Researcher: This site on an IPExxxVDY family protein from Zunongwangia mixes greasy and aromatic side chains with acidic loops. How does a binder cover the former without stranding polar groups away from water?

The target sequence is: MIRFPAINISNPNFNKEEDLTSFLLLDAFIYNDTESYFQEYLNEELFCDSHGKIFKITGKKQPKSIFRKLFFFLPNIYKVELIFEATNEYIILDDLRDFMIERIKTLGYGKFEVKWILELQKAKSYEELILGKQN

The starting 63-residue minibinder is: NGEEVYMTLNMPPEEGIAILSKELKRLIKELKSSGKSDSEKLHIEKKINKVLQMLDYNIKKIQ

Structure prediction before any mutation:
């Protein structure tokens, strides 16, 4: 069972339109039921979970109506649950750290880059690496 | 921008919601502007999806 937060480790393409939050999953849900979106950004993508285990996205469940009380100012947004398959492979903590530091350097976050890298260097858990913060 | 969205993980949830709501408005305006290709629209939708995930996360922290 995948543990959140989880971070995408399969997308090697870095450009100025990509950012670290584009690779972060805080839970199993997304807010877009469009097939082209799923195929372009999610299907077959590999994620490292909060325990260092590697999962692959293999599908999505039927969309659910979002609870409108919290999102009354938006059009109807479909909440879609992702389906994950365990690869039974793991990534070493220091390897994930190195990967994430390299991703940040490639994306180029200006003055926030230095602070972010310092937090990654200090991180002692997968969760701290994935969130880019202590505790 | 994505840096500011990510930094909402490190601030009080009320402040994070304000930043994320502002970014969501900007992205919706950008998505509705004319002349965008299907590929450009998908990129903006990716960003909107992430902001919505972050909003939900912050709202849950208040509750």
């Amino acid at each position: 069972m995948i543990r959140f937060p989880a971070i995408n480790i399969s997308n090697p393409n870095f450009n100025k339109e990509e950012d670290l939050t584009s690779f972060l999953l805080l839970d199993a849900f997304i807010y877009n039921d469009t097939e082209s979106y799923f195929q372009e950004y999610l299907n077959e993508e590999l994620f490292c979970d909060s325990h260092g285990k590697i999962f692959k996205i293999t599908g999505k469940k039927q969309p659910k109506s979002i609870f409108r009380k919290l999102f009354f100012f938006l059009p109807n947004i479909y909440k879609v649950e992702l389906i994950f398959e365990a690869t039974n492979e793991y990534i070493i903590l220091d390897d994930l750290r190195d990967f994430m530091i390299e991703r940040i350097k490639t994306l180029g976050y200006g003055k926030f880059e230095v602070k972010w890298i310092l937090e990654l260097q200090k991180a002692k858990s997968y969760e701290e690496l994935i969130l880019g913060k202590q505790n | 921008n994505g840096e500011e969205v990510y930094m909402t993980l490190n601030m009080p949830p009320e402040e994070g919601i304000a930043i994320l709501s502002k970014e969501l408005k900007r992205l919706i305006k950008e998505l509705k502007s004319s002349g965008k290709s299907d590929s450009e629209k998908l990129h903006i939708e990716k960003k909107i999806n992430k902001v919505l995930q972050m909003l939900d996360y912050n709202i849950k922290k208040i509750q």

Modeller: The binder's third helix runs along the target's Tyr31, Tyr37 and Tyr41, its first helix meets Leu20 and Trp116, and its second touches Leu74. All structures and binding changes here are computed, not observed.

Researcher: Each step starts from the running best. How does changing the binder's lysine 46 to arginine affect binding?

Modeller: It leaves predicted binding about as is. Either side chain at this third-helix position forms a salt bridge with the target's Glu18 and lies against Tyr37 and Tyr41. The starting design stays.

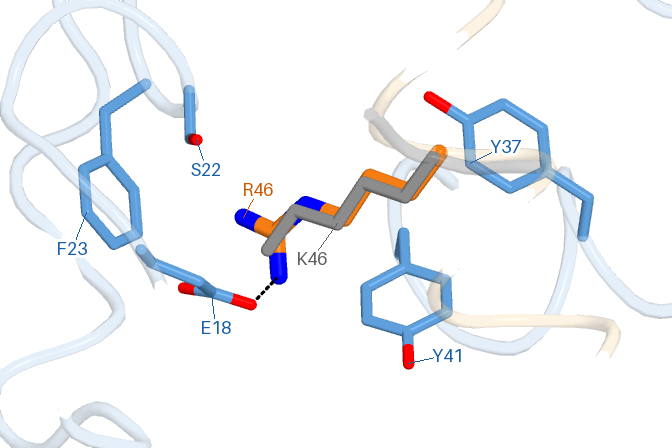
Lysine 46 to arginine near the target's Glu18, Tyr37 and Tyr41, with the old side chain gray, the new one orange and target residues blue. Only one of the repeated predictions is pictured each time, with dashes for its possible hydrogen bonds; the description keeps to bonds found in a majority of the models.

Researcher: Can serine 21 to threonine, in the binder's second helix, out-bind the running best?

Modeller: No, it roughly ties in the predictions and is dropped. Neither residue makes lasting contact with the target.

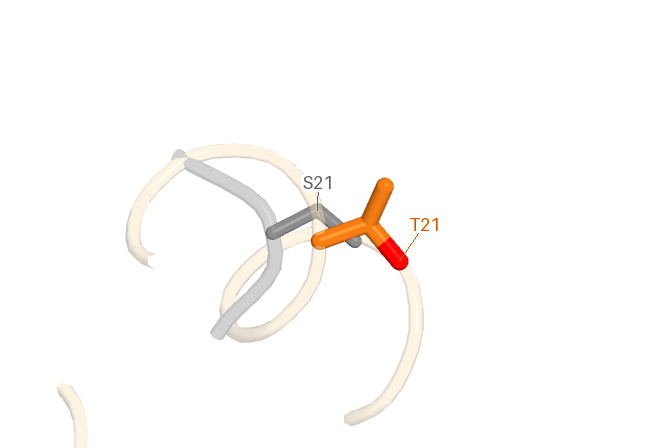
Serine 21 to threonine, with no target residue close enough to draw.

Researcher: Take tyrosine 6 to phenylalanine, lysine 46 to isoleucine, asparagine 49 to valine and glutamine 53 to valine together. Is binding more or less avid?

Modeller: Less avid, the model predicts, and it cannot place this variant reliably. In the running best, first-helix Tyr6 hydrogen-bonds to the target's backbone around Leu131. On the third helix, Lys46 pairs with the target's Glu18, Asn49 bonds to Tyr37 and the Tyr31 backbone, and Gln53 touches Tyr31. Stripping away so many polar groups may explain the loss, but no single change can be blamed.

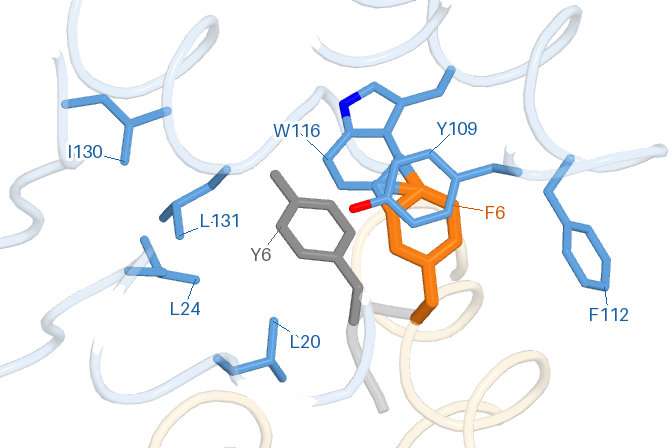
Tyrosine 6 to phenylalanine among the target's Leu20, Trp116, Ile130 and Leu131.

Researcher: True or false: glutamate 4 to lysine with lysine 46 to histidine weakens the binder.

Modeller: False, it is predicted to be stronger and becomes the running best. His46 gives up the salt bridge to the target's Glu18, but hydrogen-bonds to Tyr37 while still resting on Tyr37 and Tyr41. The binder's Glu45 gains a bond to the target's Asn32. Position 4, in the opening loop, has no persistent partner before or after. This step cannot divide the credit.

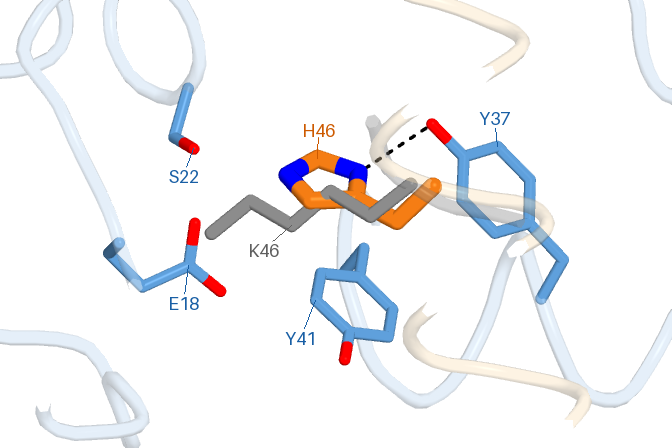
Lysine 46 to histidine beside the target's Glu18, Ser22, Tyr37 and Tyr41.

Researcher: Would I regret ordering tyrosine 6 to phenylalanine alone?

Modeller: Not really; computed binding is about unchanged, so Tyr6 stays. Phenylalanine loses the hydrogen bond to the target's Ile130 backbone but still fits against Leu20, Thr21 and Trp116. The ring seems to matter more than the hydroxyl.

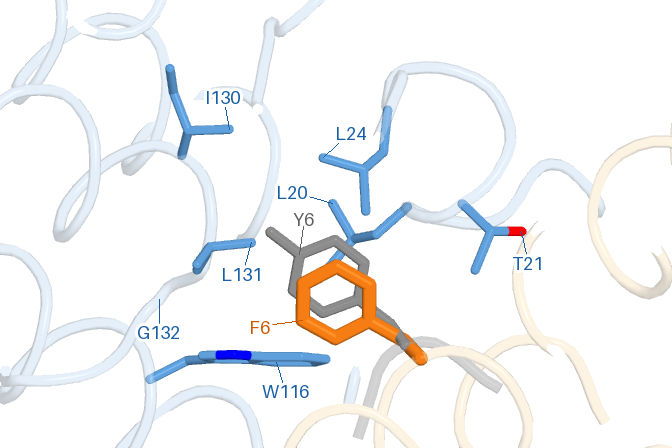
Tyrosine 6 to phenylalanine near the target's Leu20, Thr21, Trp116 and Ile130.

Researcher: What does glutamate 3 to glutamine do to binding?

Modeller: Predicted binding hardly moves, so it isn't kept. This loop residue still touches the target's Phe112 but leaves Tyr109. Its charge appears dispensable.

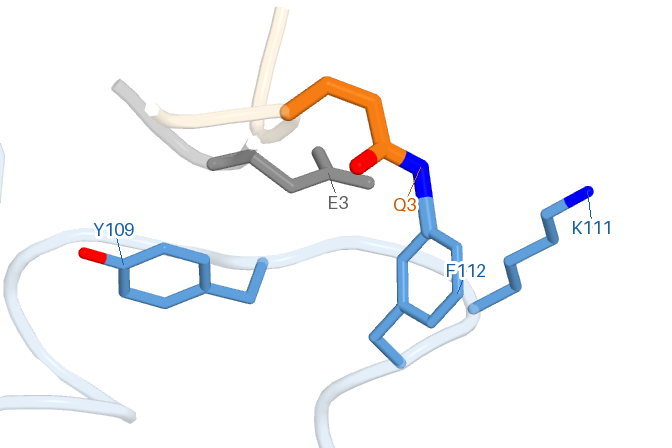
Glutamate 3 to glutamine beside the target's Tyr109, Lys111 and Phe112.

Researcher: Can asparagine 49 to leucine with leucine 52 to arginine beat the running best?

Modeller: No, it falls far short in the predictions, with no trustworthy bound arrangement. Leucine cannot make Asn49's hydrogen bonds to the target's Tyr37 and Tyr31 backbone. Arginine puts a charge where Leu52, a helical turn along, nestles against the target's Tyr31 and Ile77. Either mismatch could be responsible.

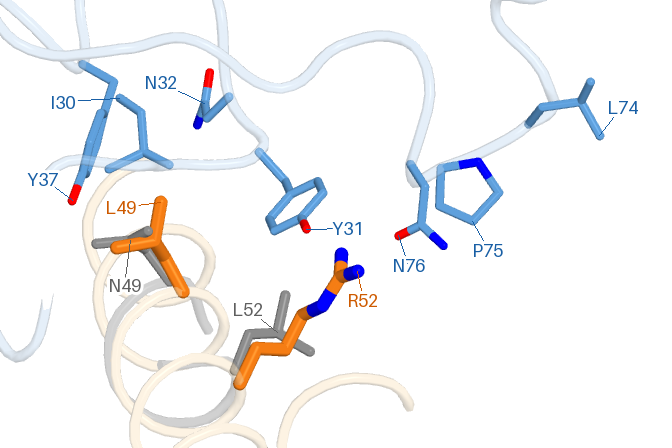
Asparagine 49 to leucine and leucine 52 to arginine near the target's Ile30, Tyr31 and Tyr37.

Researcher: Does asparagine 10 to glutamate, in the first helix, bind more or less avidly?

Modeller: About equally, as modelled, and Asn10 stays. Contact with the target's Lys133 gives way to a salt bridge with Lys115. Such pairs often earn little when water competes for both charges.

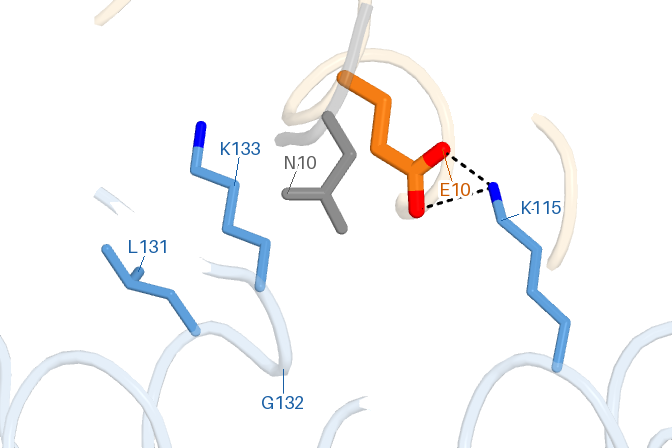
Asparagine 10 to glutamate near the target's Lys115 and Lys133.

Researcher: True or false: leucine 42 to tryptophan makes a weaker binder.

Modeller: True, it is predicted to be weaker and is discarded. On the third helix, Leu42 fits against the target's Ser36, Tyr37, Glu40 and Tyr41. Tryptophan loses Ser36, and its neighbours change partners: the binder's His43 lets go of Tyr41, and Glu45 switches from Asn32 to Asn76. The larger ring may disturb how the helix sits.

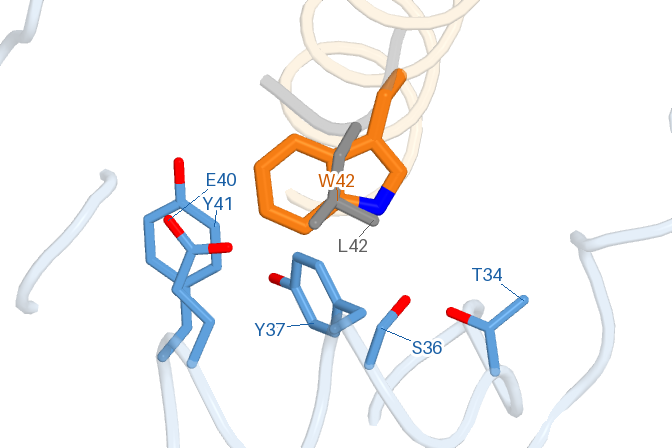
Leucine 42 to tryptophan against the target's Ser36, Tyr37, Glu40 and Tyr41.

Researcher: Would I regret ordering leucine 9 to valine, leucine 42 to lysine, glutamine 53 to alanine and lysine 61 to tyrosine together?

Modeller: Probably; predicted binding is far worse, and the variant's placement is uncertain. Valine and alanine shorten side chains that reach the target's Leu26 from the first and third helices, and lysine puts a charge where Leu42 covers Tyr37 and Tyr41. Lys61, near the binder's end, has no regular partner to lose. Reduced packing is plausible, though the effects cannot be separated.

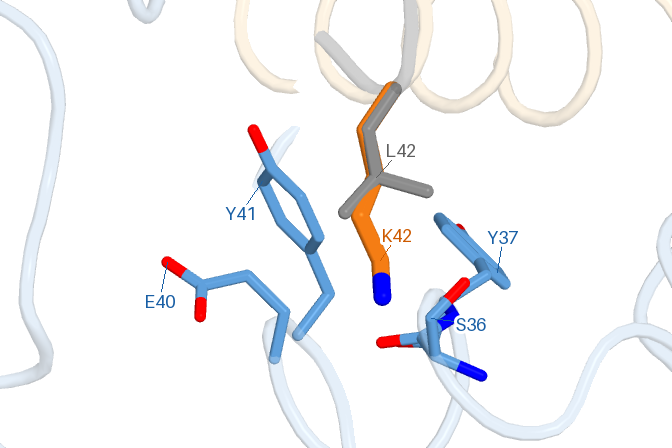
Leucine 42 to lysine, laid onto the earlier design's pose, near the target's Tyr37, Glu40 and Tyr41.

Researcher: How does leucine 24 to glutamine, in the second helix, alter binding?

Modeller: It greatly boosts predicted binding, giving a new running best. Leucine touches the target's Phe73 and Leu74, and glutamine only Phe73, which hardly explains the gain. Farther off, the binder's Lys4 gains a hydrogen bond to the target's Gly108 backbone, Gln53 to the Leu26 backbone, and Tyr6's backbone to Thr21. Perhaps the whole binder settles differently.

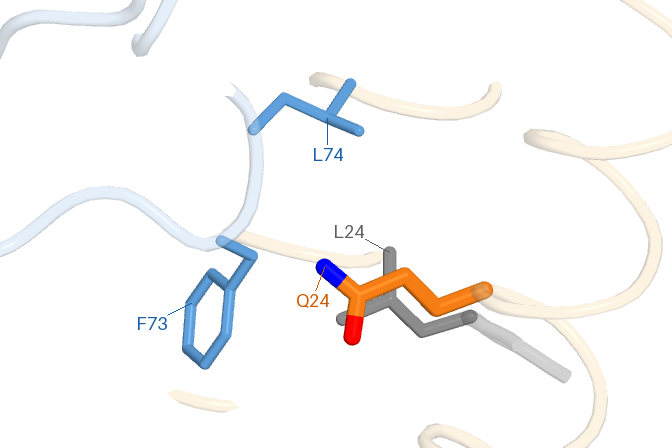
Leucine 24 to glutamine beside the target's Phe73 and Leu74.

Researcher: Can serine 21 to threonine with glutamine 24 to leucine out-bind the running best?

Modeller: No, it falls short in the model and is set aside. Thr21 now reaches the target's Phe71 and Phe73, and Leu24 regains Leu74, but the binder's Lys4 loses its hold on Leu107, Gly108 and Tyr109. Since threonine alone was neutral earlier, restoring leucine is the likelier cause.

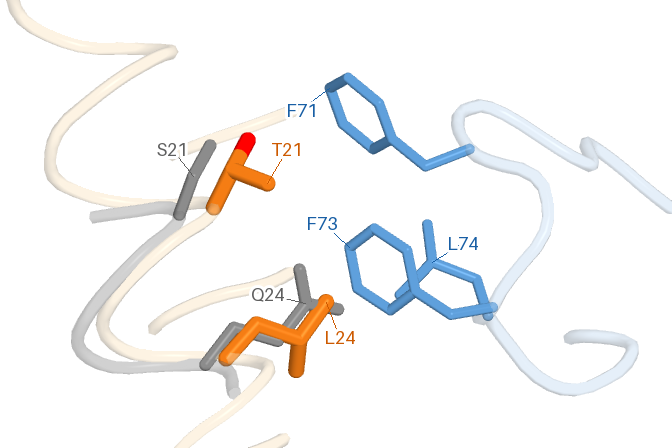
Glutamine 24 to leucine and serine 21 to threonine near the target's Phe71, Phe73 and Leu74.

Researcher: Is binding more or less avid with glycine 16 to alanine, serine 21 to threonine, lysine 25 to glutamate and asparagine 49 to aspartate?

Modeller: More avid, by prediction, and all four carry forward. In the second helix, Thr21 gains contact with the target's Phe73. Positions 16 and 25 stay clear of the target, though alanine generally steadies a helix better than glycine. Asp49 preserves asparagine's hydrogen bonds, and the binder's Asp56 gains one to the target's Tyr31. Which change helps is unresolved.

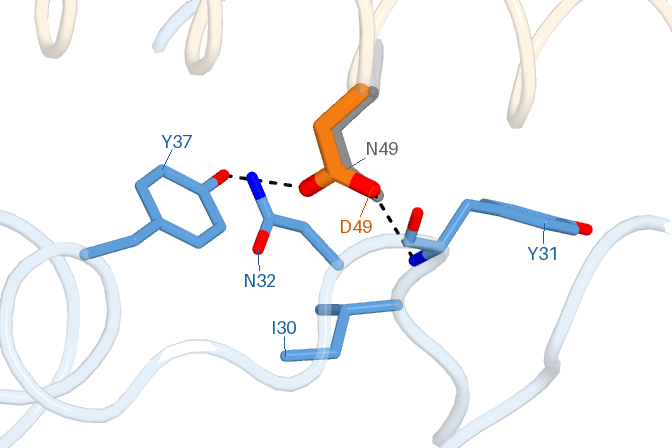
Asparagine 49 to aspartate among the target's Ile30, Tyr31, Asn32 and Tyr37.

Researcher: True or false: lysine 4 to glutamate weakens binding.

Modeller: True, computed binding weakens, so lysine stays. By now Lys4 hydrogen-bonds to the target's backbone at Glu18, Leu107 and Gly108, and lies against Asp19 and Tyr109. Glutamate keeps none of this. It cannot donate to backbone carbonyls, and the acidic surroundings may repel it.

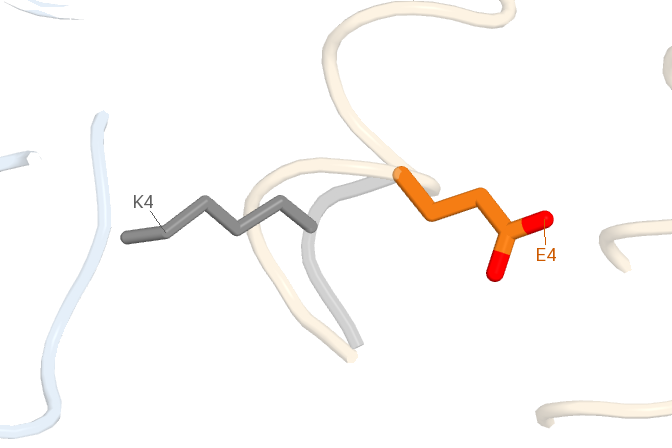
Lysine 4 to glutamate, with the old binder laid onto the new pose and no target residue close enough to draw.

Researcher: Would I regret ordering asparagine 1 to glutamine?

Modeller: Not really; expected binding is much the same, and Asn1 stays. Neither amide at the binder's tip holds on to the target.

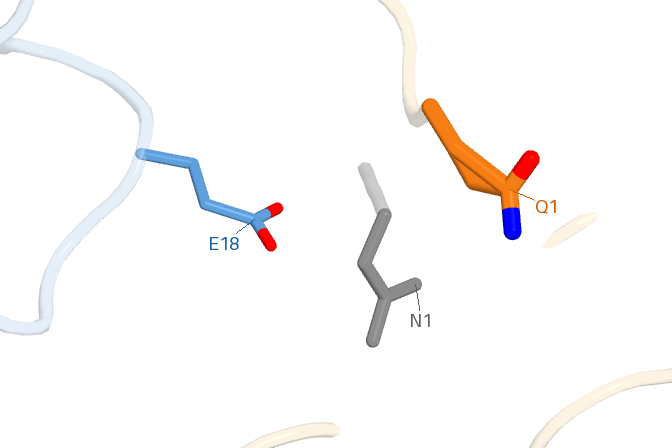
Asparagine 1 to glutamine near the target's Glu18.

Researcher: What does lysine 4 to isoleucine do to binding?

Modeller: It sharply erodes predicted binding and is rejected. Isoleucine loses lysine's contacts, and the binder's Tyr6 loses its grip on the target's Asp19, Leu20 and Ile130. Since an uncharged replacement also suffers, repulsion cannot be the whole story; lysine's reach and hydrogen bonding probably anchor this end.

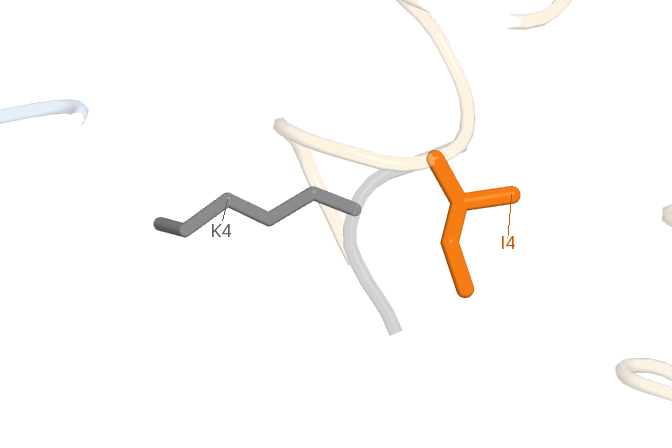
Lysine 4 to isoleucine, with the old binder laid onto the new pose and no target residue close enough to draw.

Researcher: Which design comes out best overall?

Modeller: The one carrying Lys4, Ala16, Thr21, Gln24, Glu25, His46 and Asp49. It is predicted to bind far better than the start, with a confidently modelled interface.

Its sequence is: NGEKVYMTLNMPPEEAIAILTKEQERLIKELKSSGKSDSEKLHIEHKIDKVLQMLDYNIKKIQ

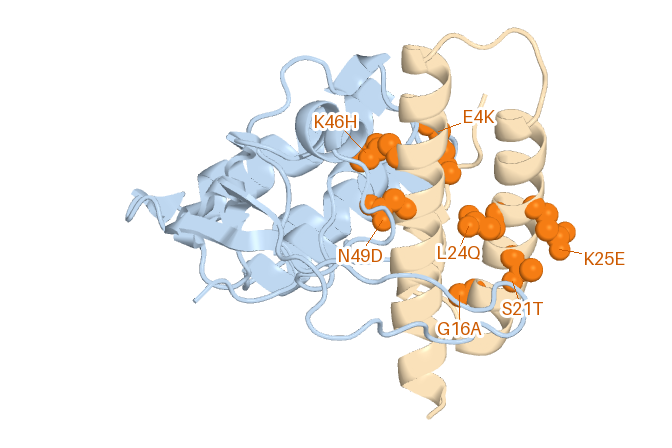
The final complex, with the target pale blue, the binder pale orange and side chains that differ from the start as orange spheres.

Researcher: So what does this target want from a binder?

Modeller: The predictions favor lysine at binder position 4, bonding to the target's backbone, and an aromatic ring at 6 against Leu20 and Trp116. They prefer glutamine to leucine at 24, despite the greasy neighbours. Along the third helix, the favored design has leucines at 42 and 52 for packing, with His46, Asp49 and Gln53 supplying hydrogen bonds, though evidence for 46, 49, 52 and 53 rests largely on combined changes.

They argue against glutamate or isoleucine at 4 and tryptophan at 42. More tentatively, they discourage charge at 42 or 52 and purely hydrocarbon side chains at 49.